Researcher: The target is sulfur reduction protein DsrE from Bacteria, and the binder is a nanobody. The site is awkward: helices and loops present a broad greasy surface of aromatic and aliphatic side chains, yet acidic groups sit in and around it. A binder has to cover the greasy part without stranding its own polar groups, and it has to answer the negative charge. Here are the two chains, each numbered sequentially from its first residue.

Target sequence: MSGRMGRQTHFTVGWIIADIESALSRRESSVSPADETLHIDVPVELEEVKVVFSVASLTFEGDMPAVLFHLGIVAADATAWQASSHVVAVFHTNAGHVTLDDQAYNANRHVSTGNPYKPVLADLIAKGVHVELCGATARANGWRNADLIPGTRINRNAMARLTQLVQQGYVKISEA

Starting nanobody: EVQLVESGGGLVQAGGSLRLSCVASGITISNKMMAWYRQPPGNERDWVATIWGFWTLYADSVKGRFTVSRDNAKNTLYLQMNSLEPEDTATYYCWDHGDQIWGQGTLVTVSS

In silico complex, binder last:
């Protein structure tokens, strides 16, 4: 019975890239004739992925916060390249609620679903993404470490953390 | 105008399988964040599975046994439930996150 899930999950990193490209092609399938194919004119391959996302608010692509999709792409590319990977997502300002565990999320958003982003964040954390909440945002909202999704860390504050990481050579990506 | 209608629930013996369907109308589900929740008798509604972009994600209690999928041509969300256990007994609900809409629910009873 070994390999039941593993065989379905033996997909190489190339399959992850192909799945993303397939999803993009489906979004454009009604636009062009079937004999037109996507090719990449500006290929990129990195030996090191060292990036910090500053997430001040959520912008959406449909129902999906764009930052969560972008973090997924970055993690998948790092795996495909077999790159050394240092990916940090710093949630602050109006995006802090994304890091809340179910009970705190429900209280903050006045819902009963739990945090709908929790499964995605848990998956990103399992893939090595460091998810952080700004300490100033946490303090302003009365949130404590126990209120966050397991594996999420609270930093001193987003501005200090972003400064520290950029000075350490991280590329900063701002998500609205 | 936006409706989610679940079906496929019923009585099944432990170890059995069921496939739930959630047919959507008034929206197109192909690019939406869709989820399954369940409410066991006398308990709160719990998250089961989510399908969103290239993610399919599951609660720990159902990993390896349940599979969420969708058929865009039929505008239908599915939950395939295998190796059912008595603790899987619940009313199962389809959820559209973007519109904040629940379906009516379909009852699954797993007997020992």
């Amino acid at each position: 019975m070994s390999g039941r899930m593993g065989r379905q999950t033996h997909f190489t990193v190339g399959w992850i890239i192909a799945d993303i490209e397939s999803a993009l092609s489906r979004r454009e399938s009604s636009v062009s004739p079937a004999d037109e194919t996507l090719h990449i004119d500006v290929p990129v391959e990195l030996e090191e992925v060292k990036v910090v996302f500053s997430v001040a608010s959520l912008t959406f692509e449909g129902d999906m916060p764009a930052v969560l999709f972008h973090l997924g792409i970055v993690a998948a590319d790092a795996t495909a390249w077999q790159a050394s990977s240092h990916v940090v997502a710093v949630f602050h300002t109006n995006a802090g609620h994304v890091t809340l565990d179910d009970q705190a999320y429900n209280a903050n958003r006045h819902v009963s679903t739990g945090n709908p982003y929790k499964p995605v964040l848990a998956d990103l954390i399992a893939k090595g993404v460091h998810v952080e909440l700004c300490g100033a945002t946490a303090r302003a909202n009365g949130w404590r470490n126990a209120d966050l999704i397991p594996g999420t860390r609270i930093n001193r504050n987003a501005m200090a953390r972003l400064t520290q990481l950029v000075q350490q050579g991280y590329v900063k990506i701002s998500e609205a | 105008e936006v409706q989610l209608v679940e079906s496929g629930g019923g009585l099944v013996q432990a170890g059995g399988s069921l496939r739930l369907s959630c047919v959507a109308s008034g929206i197109t589900i192909s690019n939406k964040m869709m989820a399954w929740y369940r409410q066991p008798p006398g308990n709160e509604r719990d998250w089961v599975a989510t399908i969103w972009g290239f993610w399919t994600l599951y609660a720990d209690s159902v990993k390896g046994r349940f599979t969420v999928s969708r058929d865009n041509a039929k505008n239908t969300l599915y939950l395939q439930m295998n190796s059912l256990e008595p603790e899987d007994t619940a009313t199962y609900y389809c959820w559209d996150h973007g519109d904040q809409i629940w379906g009516q629910g379909t009852l699954v009873t797993v007997s020992s």

Modeller: One caution covers everything that follows: the structures and the rankings are all computed, and no binding has been measured. In the starting model, the nanobody's CDR2 supplies much of the greasy contact through Trp52, Phe54, Trp55 and Leu57. They meet target residues such as Met64, Leu68, Phe69, Pro119 and Val120. CDR1 and CDR3 work nearer the target's Asp63, Thr113 and Pro116. The nanobody's Asp96 also lies close to the target's Asp63, an unhelpful pairing of like charges.

Researcher: Start with CDR1, then. What does K32P do, swapping a long, positive side chain for a small, rigid one?

Modeller: It ranks about level with the starting nanobody, which stays the working design. Lys32 forms a salt bridge with the target's Asp63, and Pro32 keeps only a faint contact there. The pose shifts, and other binder residues take up some of the work: Ile29 now rests on Gly62 and Asp63, and Trp52 hydrogen-bonds to Asp63. Trp55 loses Phe69. Those new contacts may offset the lost charge pairing.

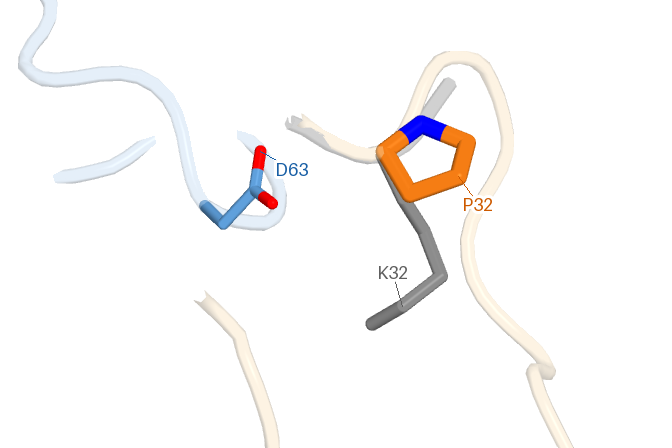
K32P in close-up, with the old side chain in gray, the new one in orange and the target's Asp63 in blue. The close-ups each come from a single predicted structure, whose polar contacts are dashed; the text follows the consensus of the predictions, so the two can differ.

Researcher: The next design keeps a positive charge at that position and adds a negative one in CDR2: K32R with T56E. How does the pair fare?

Modeller: It ranks higher, and both substitutions carry forward into the working design. The contacts at the changed positions don't say why. Arg32 only grazes Asp63, without the salt bridge Lys32 had, and residue 56 has no lasting target contact before or after. The visible gains are in CDR3, where Trp95 reaches the target's Pro116 and His97 reaches Tyr117. Since the two substitutions came together, neither can be credited alone.

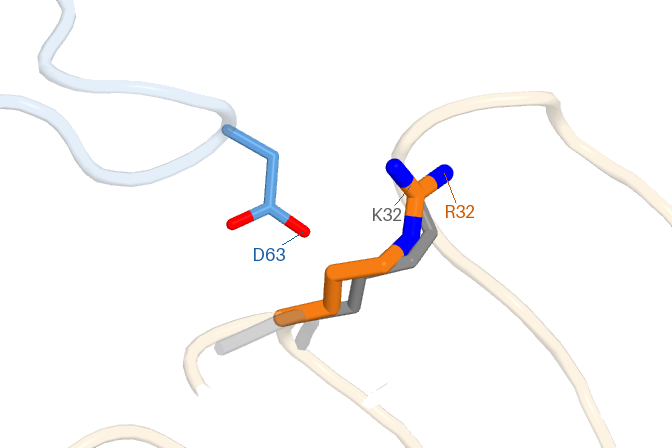
K32R in close-up, with the target's Asp63.

Researcher: Now two ring positions change at once: W52G in CDR2 and H97F in CDR3. One removes a side chain entirely, and the other trades a polar ring for a greasy one.

Modeller: This design ranks far lower, and the model no longer settles on a trustworthy arrangement, so its new contacts can't be read. In the working design, Trp52 hydrogen-bonds to Asp63 and covers Met64, Pro65, Leu68, Tyr117 and Val120, while His97 lies against Pro116 and Tyr117. Glycine has no side chain to cover that greasy surface, which probably hurts, but the share due to H97F is unknown.

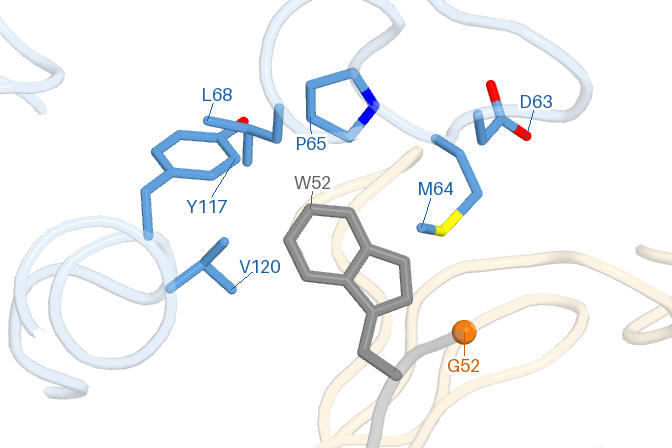
W52G in close-up, with the target's Asp63, Met64, Pro65, Leu68, Tyr117 and Val120.

Researcher: Gly98 sits in CDR3, close to the target's Asp63. What if it gains a polar side chain, as in G98N?

Modeller: Predicted affinity is lower, and the working design stands. Gly98 makes only slight contact with Asp63, whereas Asn98 lies firmly against it. The pose shifts, though, and Phe54 gives up the target's Ile20. A plausible reading is that the added bulk costs more elsewhere than the local contact returns.

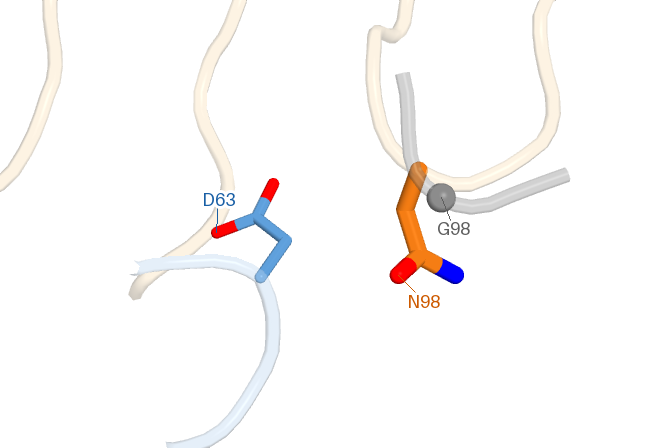
G98N in close-up, with the target's Asp63.

Researcher: Next come E56T, which restores the starting residue in CDR2, and H97Y in CDR3, which puts a larger ring with a hydroxyl in place of histidine.

Modeller: The pair ranks far lower, again without a dependable pose. Glu56 had no lasting target contact to lose. His97 did, against Pro116 and Tyr117, so tyrosine's greater size may be a problem there. That remains a guess, because the design doesn't separate the two substitutions.

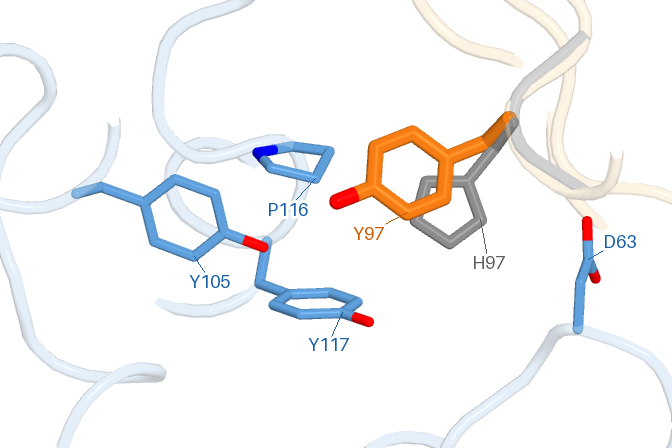
H97Y in close-up, laid onto the earlier design's pose, with the target's Asp63, Tyr105, Pro116 and Tyr117.

Researcher: Leu57 closes the CDR2 contact with the target's Pro119 and Val120. Suppose it becomes a larger aromatic, L57F, while CDR3 takes G98S.

Modeller: Predicted affinity is much lower. Phe57 keeps Pro119 and Val120 and gains Phe11, but loses Asp123. Ser98 hydrogen-bonds to the target's Asp63, and the binder's Lys63 now reaches His10. Against those gains, the pose shifts and Phe54 loses Phe69. The larger ring may force that shift, though serine could equally be responsible.

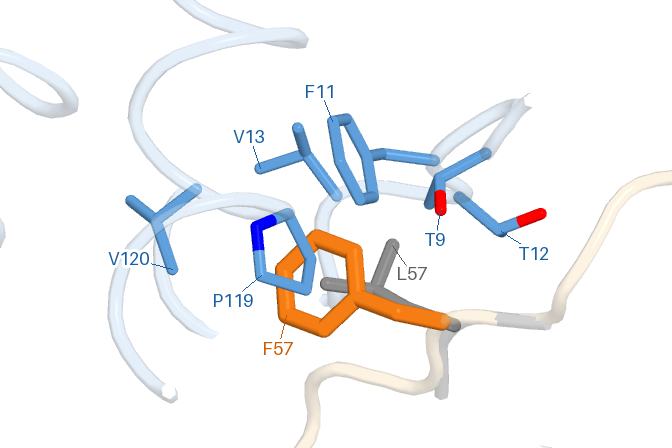
L57F in close-up, with the old binder laid onto the new pose and the target's Thr9, Phe11, Thr12, Val13, Pro119 and Val120.

Researcher: And two aromatics replaced together: F54P in CDR2 and W95R in CDR3?

Modeller: That design ranks far lower as well. Phe54 lies against the target's Ile20, Phe69 and Gly72, and Pro54 keeps only Phe69. Trp95 rests on Thr113 and Pro116, while Arg95 has just a hydrogen bond to Thr113. The binder's Tyr37 also loses its contacts with Thr113. Less aromatic surface over a greasy site is the likely common thread, but the two losses can't be weighed separately.

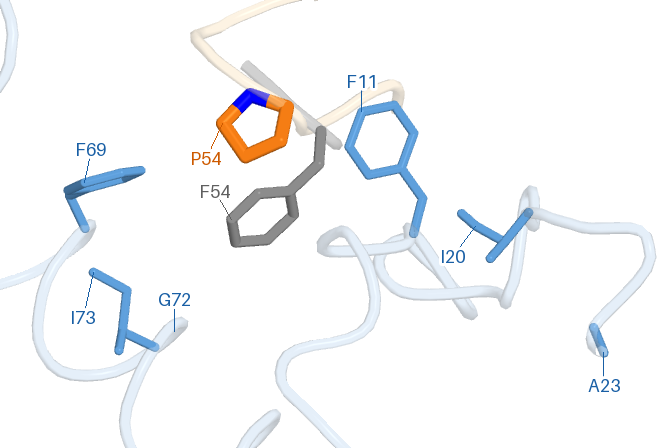
F54P in close-up, with the target's Phe11, Ile20, Ala23, Phe69, Gly72 and Ile73.

Researcher: M33L in CDR1 is a modest change between greasy side chains. It comes with H97R, which puts a long positive group near the target's Asp63. Does the charge help?

Modeller: Not in the ranking, which falls far below the working design. Yet Arg97 looks busier than His97: it keeps Pro116 and Tyr117, adds contact with Asp63, and hydrogen-bonds to Tyr117 and to the backbone of Asp63. Leu33 keeps the hydrogen bond its own backbone makes to Asp63 but loses Pro116, and Phe54 loses Ile20. These contacts don't account for so large a drop.

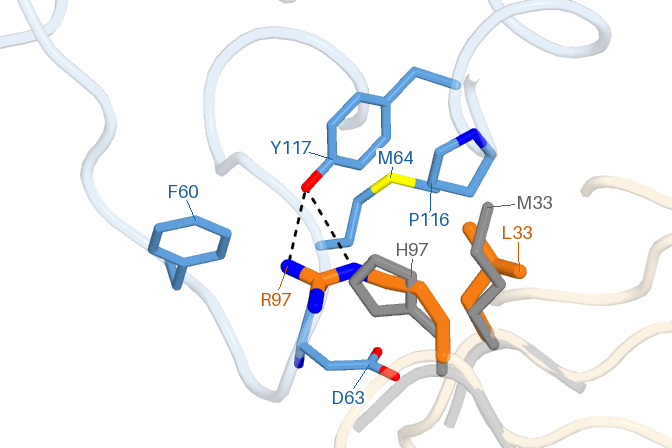
H97R and M33L in close-up, with the target's Phe60, Asp63, Met64, Pro116 and Tyr117.

Researcher: L57I tests residue 57 alone. The side chain keeps its size and greasy character, and only its branching changes.

Modeller: Even so, it ranks far lower. Ile57 still rests on the target's Pro119 and Val120 but loses Asp123. The pose shifts: Phe54 picks up Ile16, and Tyr37 lets go of Thr113. Size and polarity can't explain this, since they hardly change. The position seems sensitive to side-chain shape, and the contacts show only part of the cost.

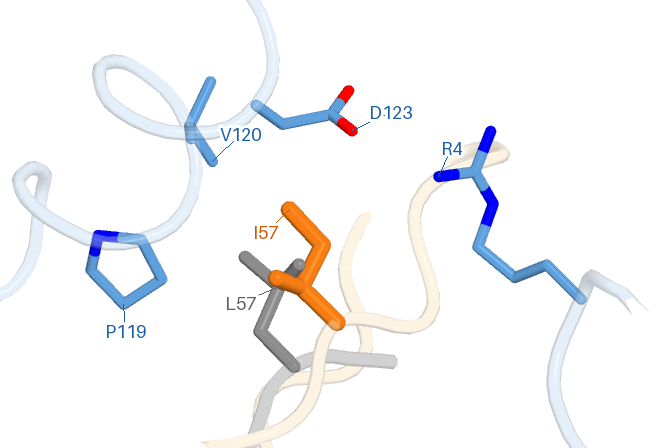
L57I in close-up, with the target's Arg4, Pro119, Val120 and Asp123.

Researcher: A bolder change at the same place is L57R, joined by M33I in CDR1.

Modeller: Predicted affinity is far lower, and no reliable pose emerges. In the working design, Leu57 touches Pro119, Val120 and Asp123, while Met33 rests on Pro116 and hydrogen-bonds to Asp63 through its backbone. An arginine might be drawn to Asp123, but its charge probably suits the greasy neighbors badly. M33I may contribute too.

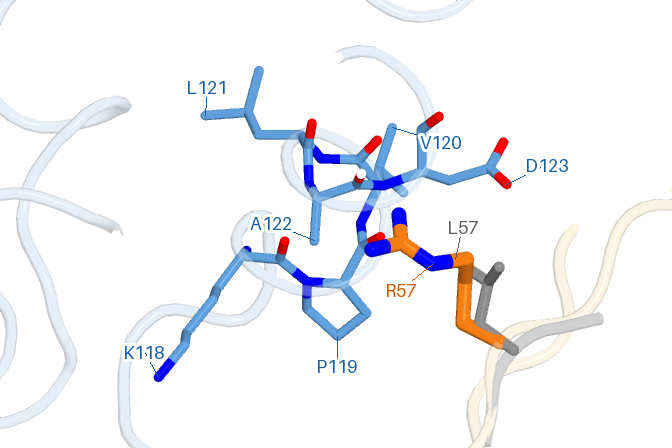
L57R in close-up, laid onto the earlier design's pose, with the target's Lys118, Pro119, Val120, Leu121, Ala122 and Asp123.

Researcher: Return to Trp52, this time with a gentler, single substitution: W52Y keeps an aromatic ring but a smaller one.

Modeller: It ranks lower, though the fall is not among the largest. Tyr52 touches Met64 and Phe69. It gives up the hydrogen bond to Asp63 and the contacts with Pro65, Leu68, Tyr117 and Val120. Met33 gains Tyr117 as the pose shifts. The smaller ring probably covers too little of the greasy surface.

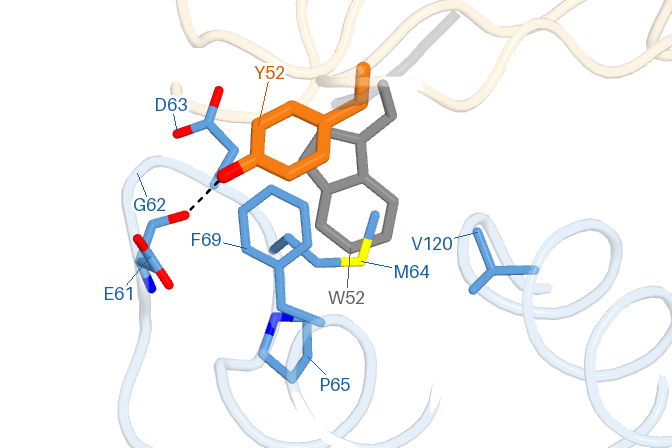
W52Y in close-up, with the target's Glu61, Gly62, Asp63, Met64, Pro65, Phe69 and Val120.

Researcher: Then G53R, which gives CDR2 a long positive side chain where it had none, together with Q100N in CDR3.

Modeller: This one ranks higher, and both substitutions join the working design. Gly53 only brushes the target's Met64, while Arg53 lies along Trp15, Met64 and Phe69. Gln100 has a slight contact with Val111, which Asn100 doesn't keep. Phe54 loses Ile20 as the pose shifts. The added reach of Arg53 is the likelier source of the gain, but Q100N was never tested apart from it.

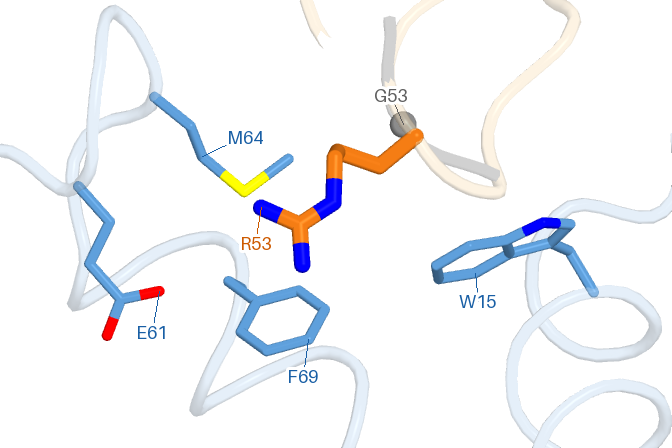
G53R in close-up, with the target's Trp15, Glu61, Met64 and Phe69.

Researcher: M33Y now changes CDR1 alone, replacing a flexible greasy side chain with an aromatic ring that carries a hydroxyl.

Modeller: It ranks far higher and becomes the working design. Tyr33 keeps the backbone hydrogen bond to Asp63 and the contact with Pro116. It adds Met64 and a side-chain hydrogen bond to the backbone of Pro116. The pose shifts, bringing Arg32 against Asp63, Trp52 against Phe69 and the binder's Lys63 against His10. Some contacts go, including His97's hydrogen bond to Tyr117. Tyrosine probably suits this spot because it offers both greasy surface and a polar group.

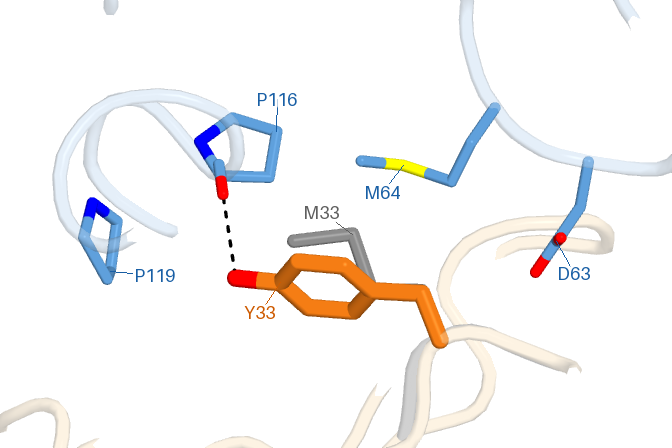
M33Y in close-up, with the target's Asp63, Met64, Pro116 and Pro119.

Researcher: Would a bigger ring in CDR1 do as well? Y33W is paired with F54Y, which adds a hydroxyl in CDR2.

Modeller: The pair ranks far lower. Trp33 keeps the backbone hydrogen bond to Asp63 and touches Pro65, Pro116 and Tyr117, but the side-chain hydrogen bond to Pro116's backbone is gone. Phe54 had been lying among Phe11, Ile16, Ile20, Phe69 and Gly72, and Tyr54 keeps only Ile16. Arg32 and Arg53 lose contacts as well. A hydroxyl among those greasy neighbors is a likely cost, though Y33W shares the blame to an unknown degree.

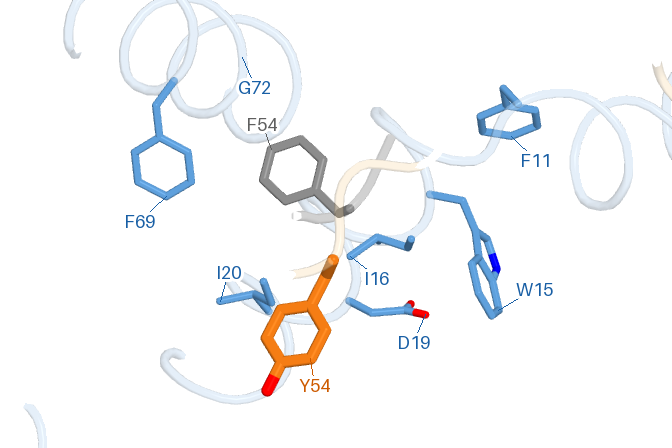
F54Y in close-up, with the target's Phe11, Trp15, Ile16, Asp19, Ile20, Phe69 and Gly72.

Researcher: In CDR2, R53L removes the positive charge but keeps a greasy side chain, and E56D shortens an acidic one.

Modeller: Predicted affinity is far lower. In the working design, Arg53 forms a salt bridge with the target's Glu61 and rests on Phe69. Leu53 keeps Phe69 but can't pair with the acid, a probable part of the loss. Glu56 had only a light contact with His10, which Asp56 lacks. Arg32 also leaves Asp63, while Gly98 gains a backbone hydrogen bond to it. The pairing leaves the exact shares open.

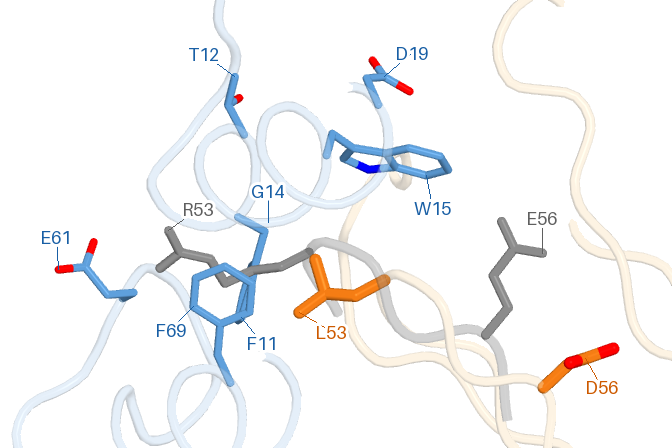
R53L and E56D in close-up, with the target's Phe11, Thr12, Gly14, Trp15, Asp19, Glu61 and Phe69.

Researcher: W52E puts a negative charge in place of the indole, and H97M replaces histidine with a flexible greasy side chain. What follows?

Modeller: The design ranks far lower. Trp52 covers Met64, Leu68, Phe69 and Val120, and Glu52 keeps only Met64. Met97 touches Asp63, Pro116 and Tyr117 but loses the hydrogen bond His97 makes to Asp63's backbone. Arg32 and Arg53 also lose contacts as the pose shifts. A charged group is probably a poor substitute for an aromatic on this greasy surface, although H97M may add to the damage.

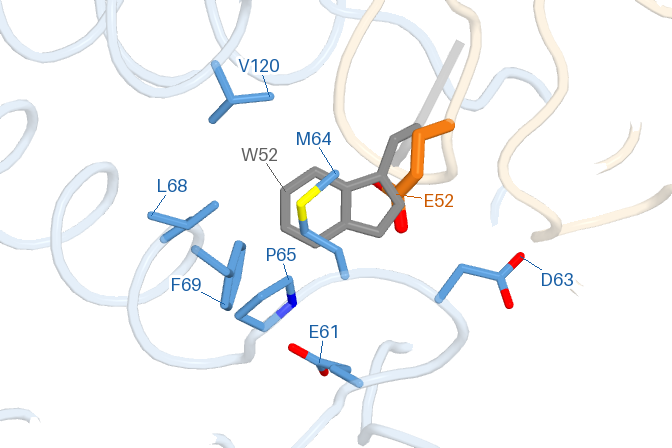
W52E in close-up, with the target's Glu61, Asp63, Met64, Pro65, Leu68, Phe69 and Val120.

Researcher: G98S appeared earlier beside another substitution. What does it do alone, in the present working design?

Modeller: It ranks far lower by itself. Ser98 lies against Asp63, which Gly98 merely grazes. Meanwhile the binder's Lys63 loses His10, and His97 loses Tyr117. Even a small side chain may be too much here, but the contacts lost look minor beside the size of the fall.

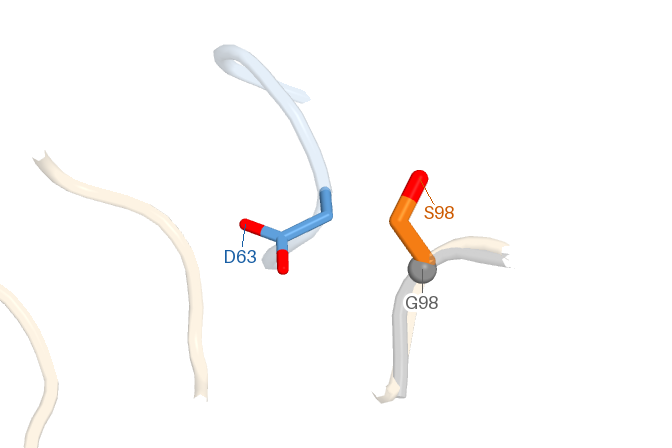
G98S in close-up, with the target's Asp63.

Researcher: So which design ends up best overall?

Modeller: The one reached with M33Y. It carries K32R, M33Y, G53R, T56E and Q100N, and its predicted affinity is far higher than that of the starting nanobody.

Final nanobody: EVQLVESGGGLVQAGGSLRLSCVASGITISNRYMAWYRQPPGNERDWVATIWRFWELYADSVKGRFTVSRDNAKNTLYLQMNSLEPEDTATYYCWDHGDNIWGQGTLVTVSS

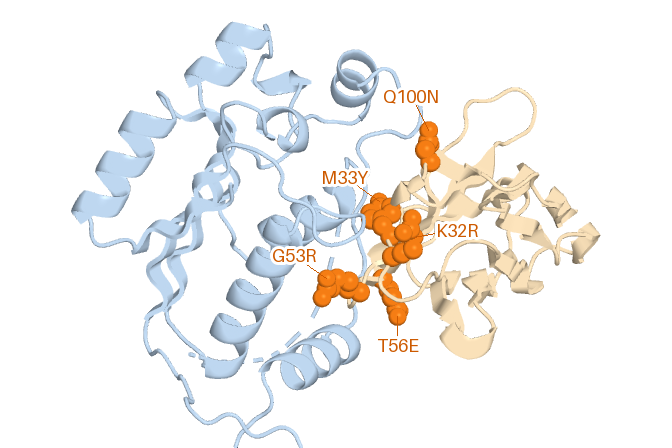
The whole final complex, with the target in pale blue, the binder in pale orange and the side chains that differ from the start as orange spheres.

Researcher: What, then, does this target want from a binder?

Modeller: The predictions favor a broad greasy CDR2 with polar contacts around it. Position 52 favors tryptophan: tyrosine alone ranks lower, and glycine and glutamate fall much further in paired designs. Phenylalanine at 54 suits the pocket around Phe11, Ile20 and Phe69, though proline and tyrosine were tried only in company. Position 57 favors leucine, since even isoleucine alone ranks far lower.

Near the acids, arginine at 53 can reach both Phe69 and Glu61, with some doubt because its gain came alongside Q100N. At 32, charge looks less decisive: proline roughly matches lysine, and arginine's gain came with T56E. Tyrosine at 33 has the clearest support, combining contact with Met64 and Pro116 with a hydrogen bond to Pro116's backbone.

In CDR3, the predictions favor keeping Trp95 against Thr113 and Pro116, and His97 near Asp63, Pro116 and Tyr117, although every replacement at either position came in a pair. Gly98 is best left bare, as asparagine and serine each rank lower alone. The things to avoid are lost aromatic cover, charges set into the greasy center, and the assumption that one more contact with Asp63 must mean stronger predicted binding.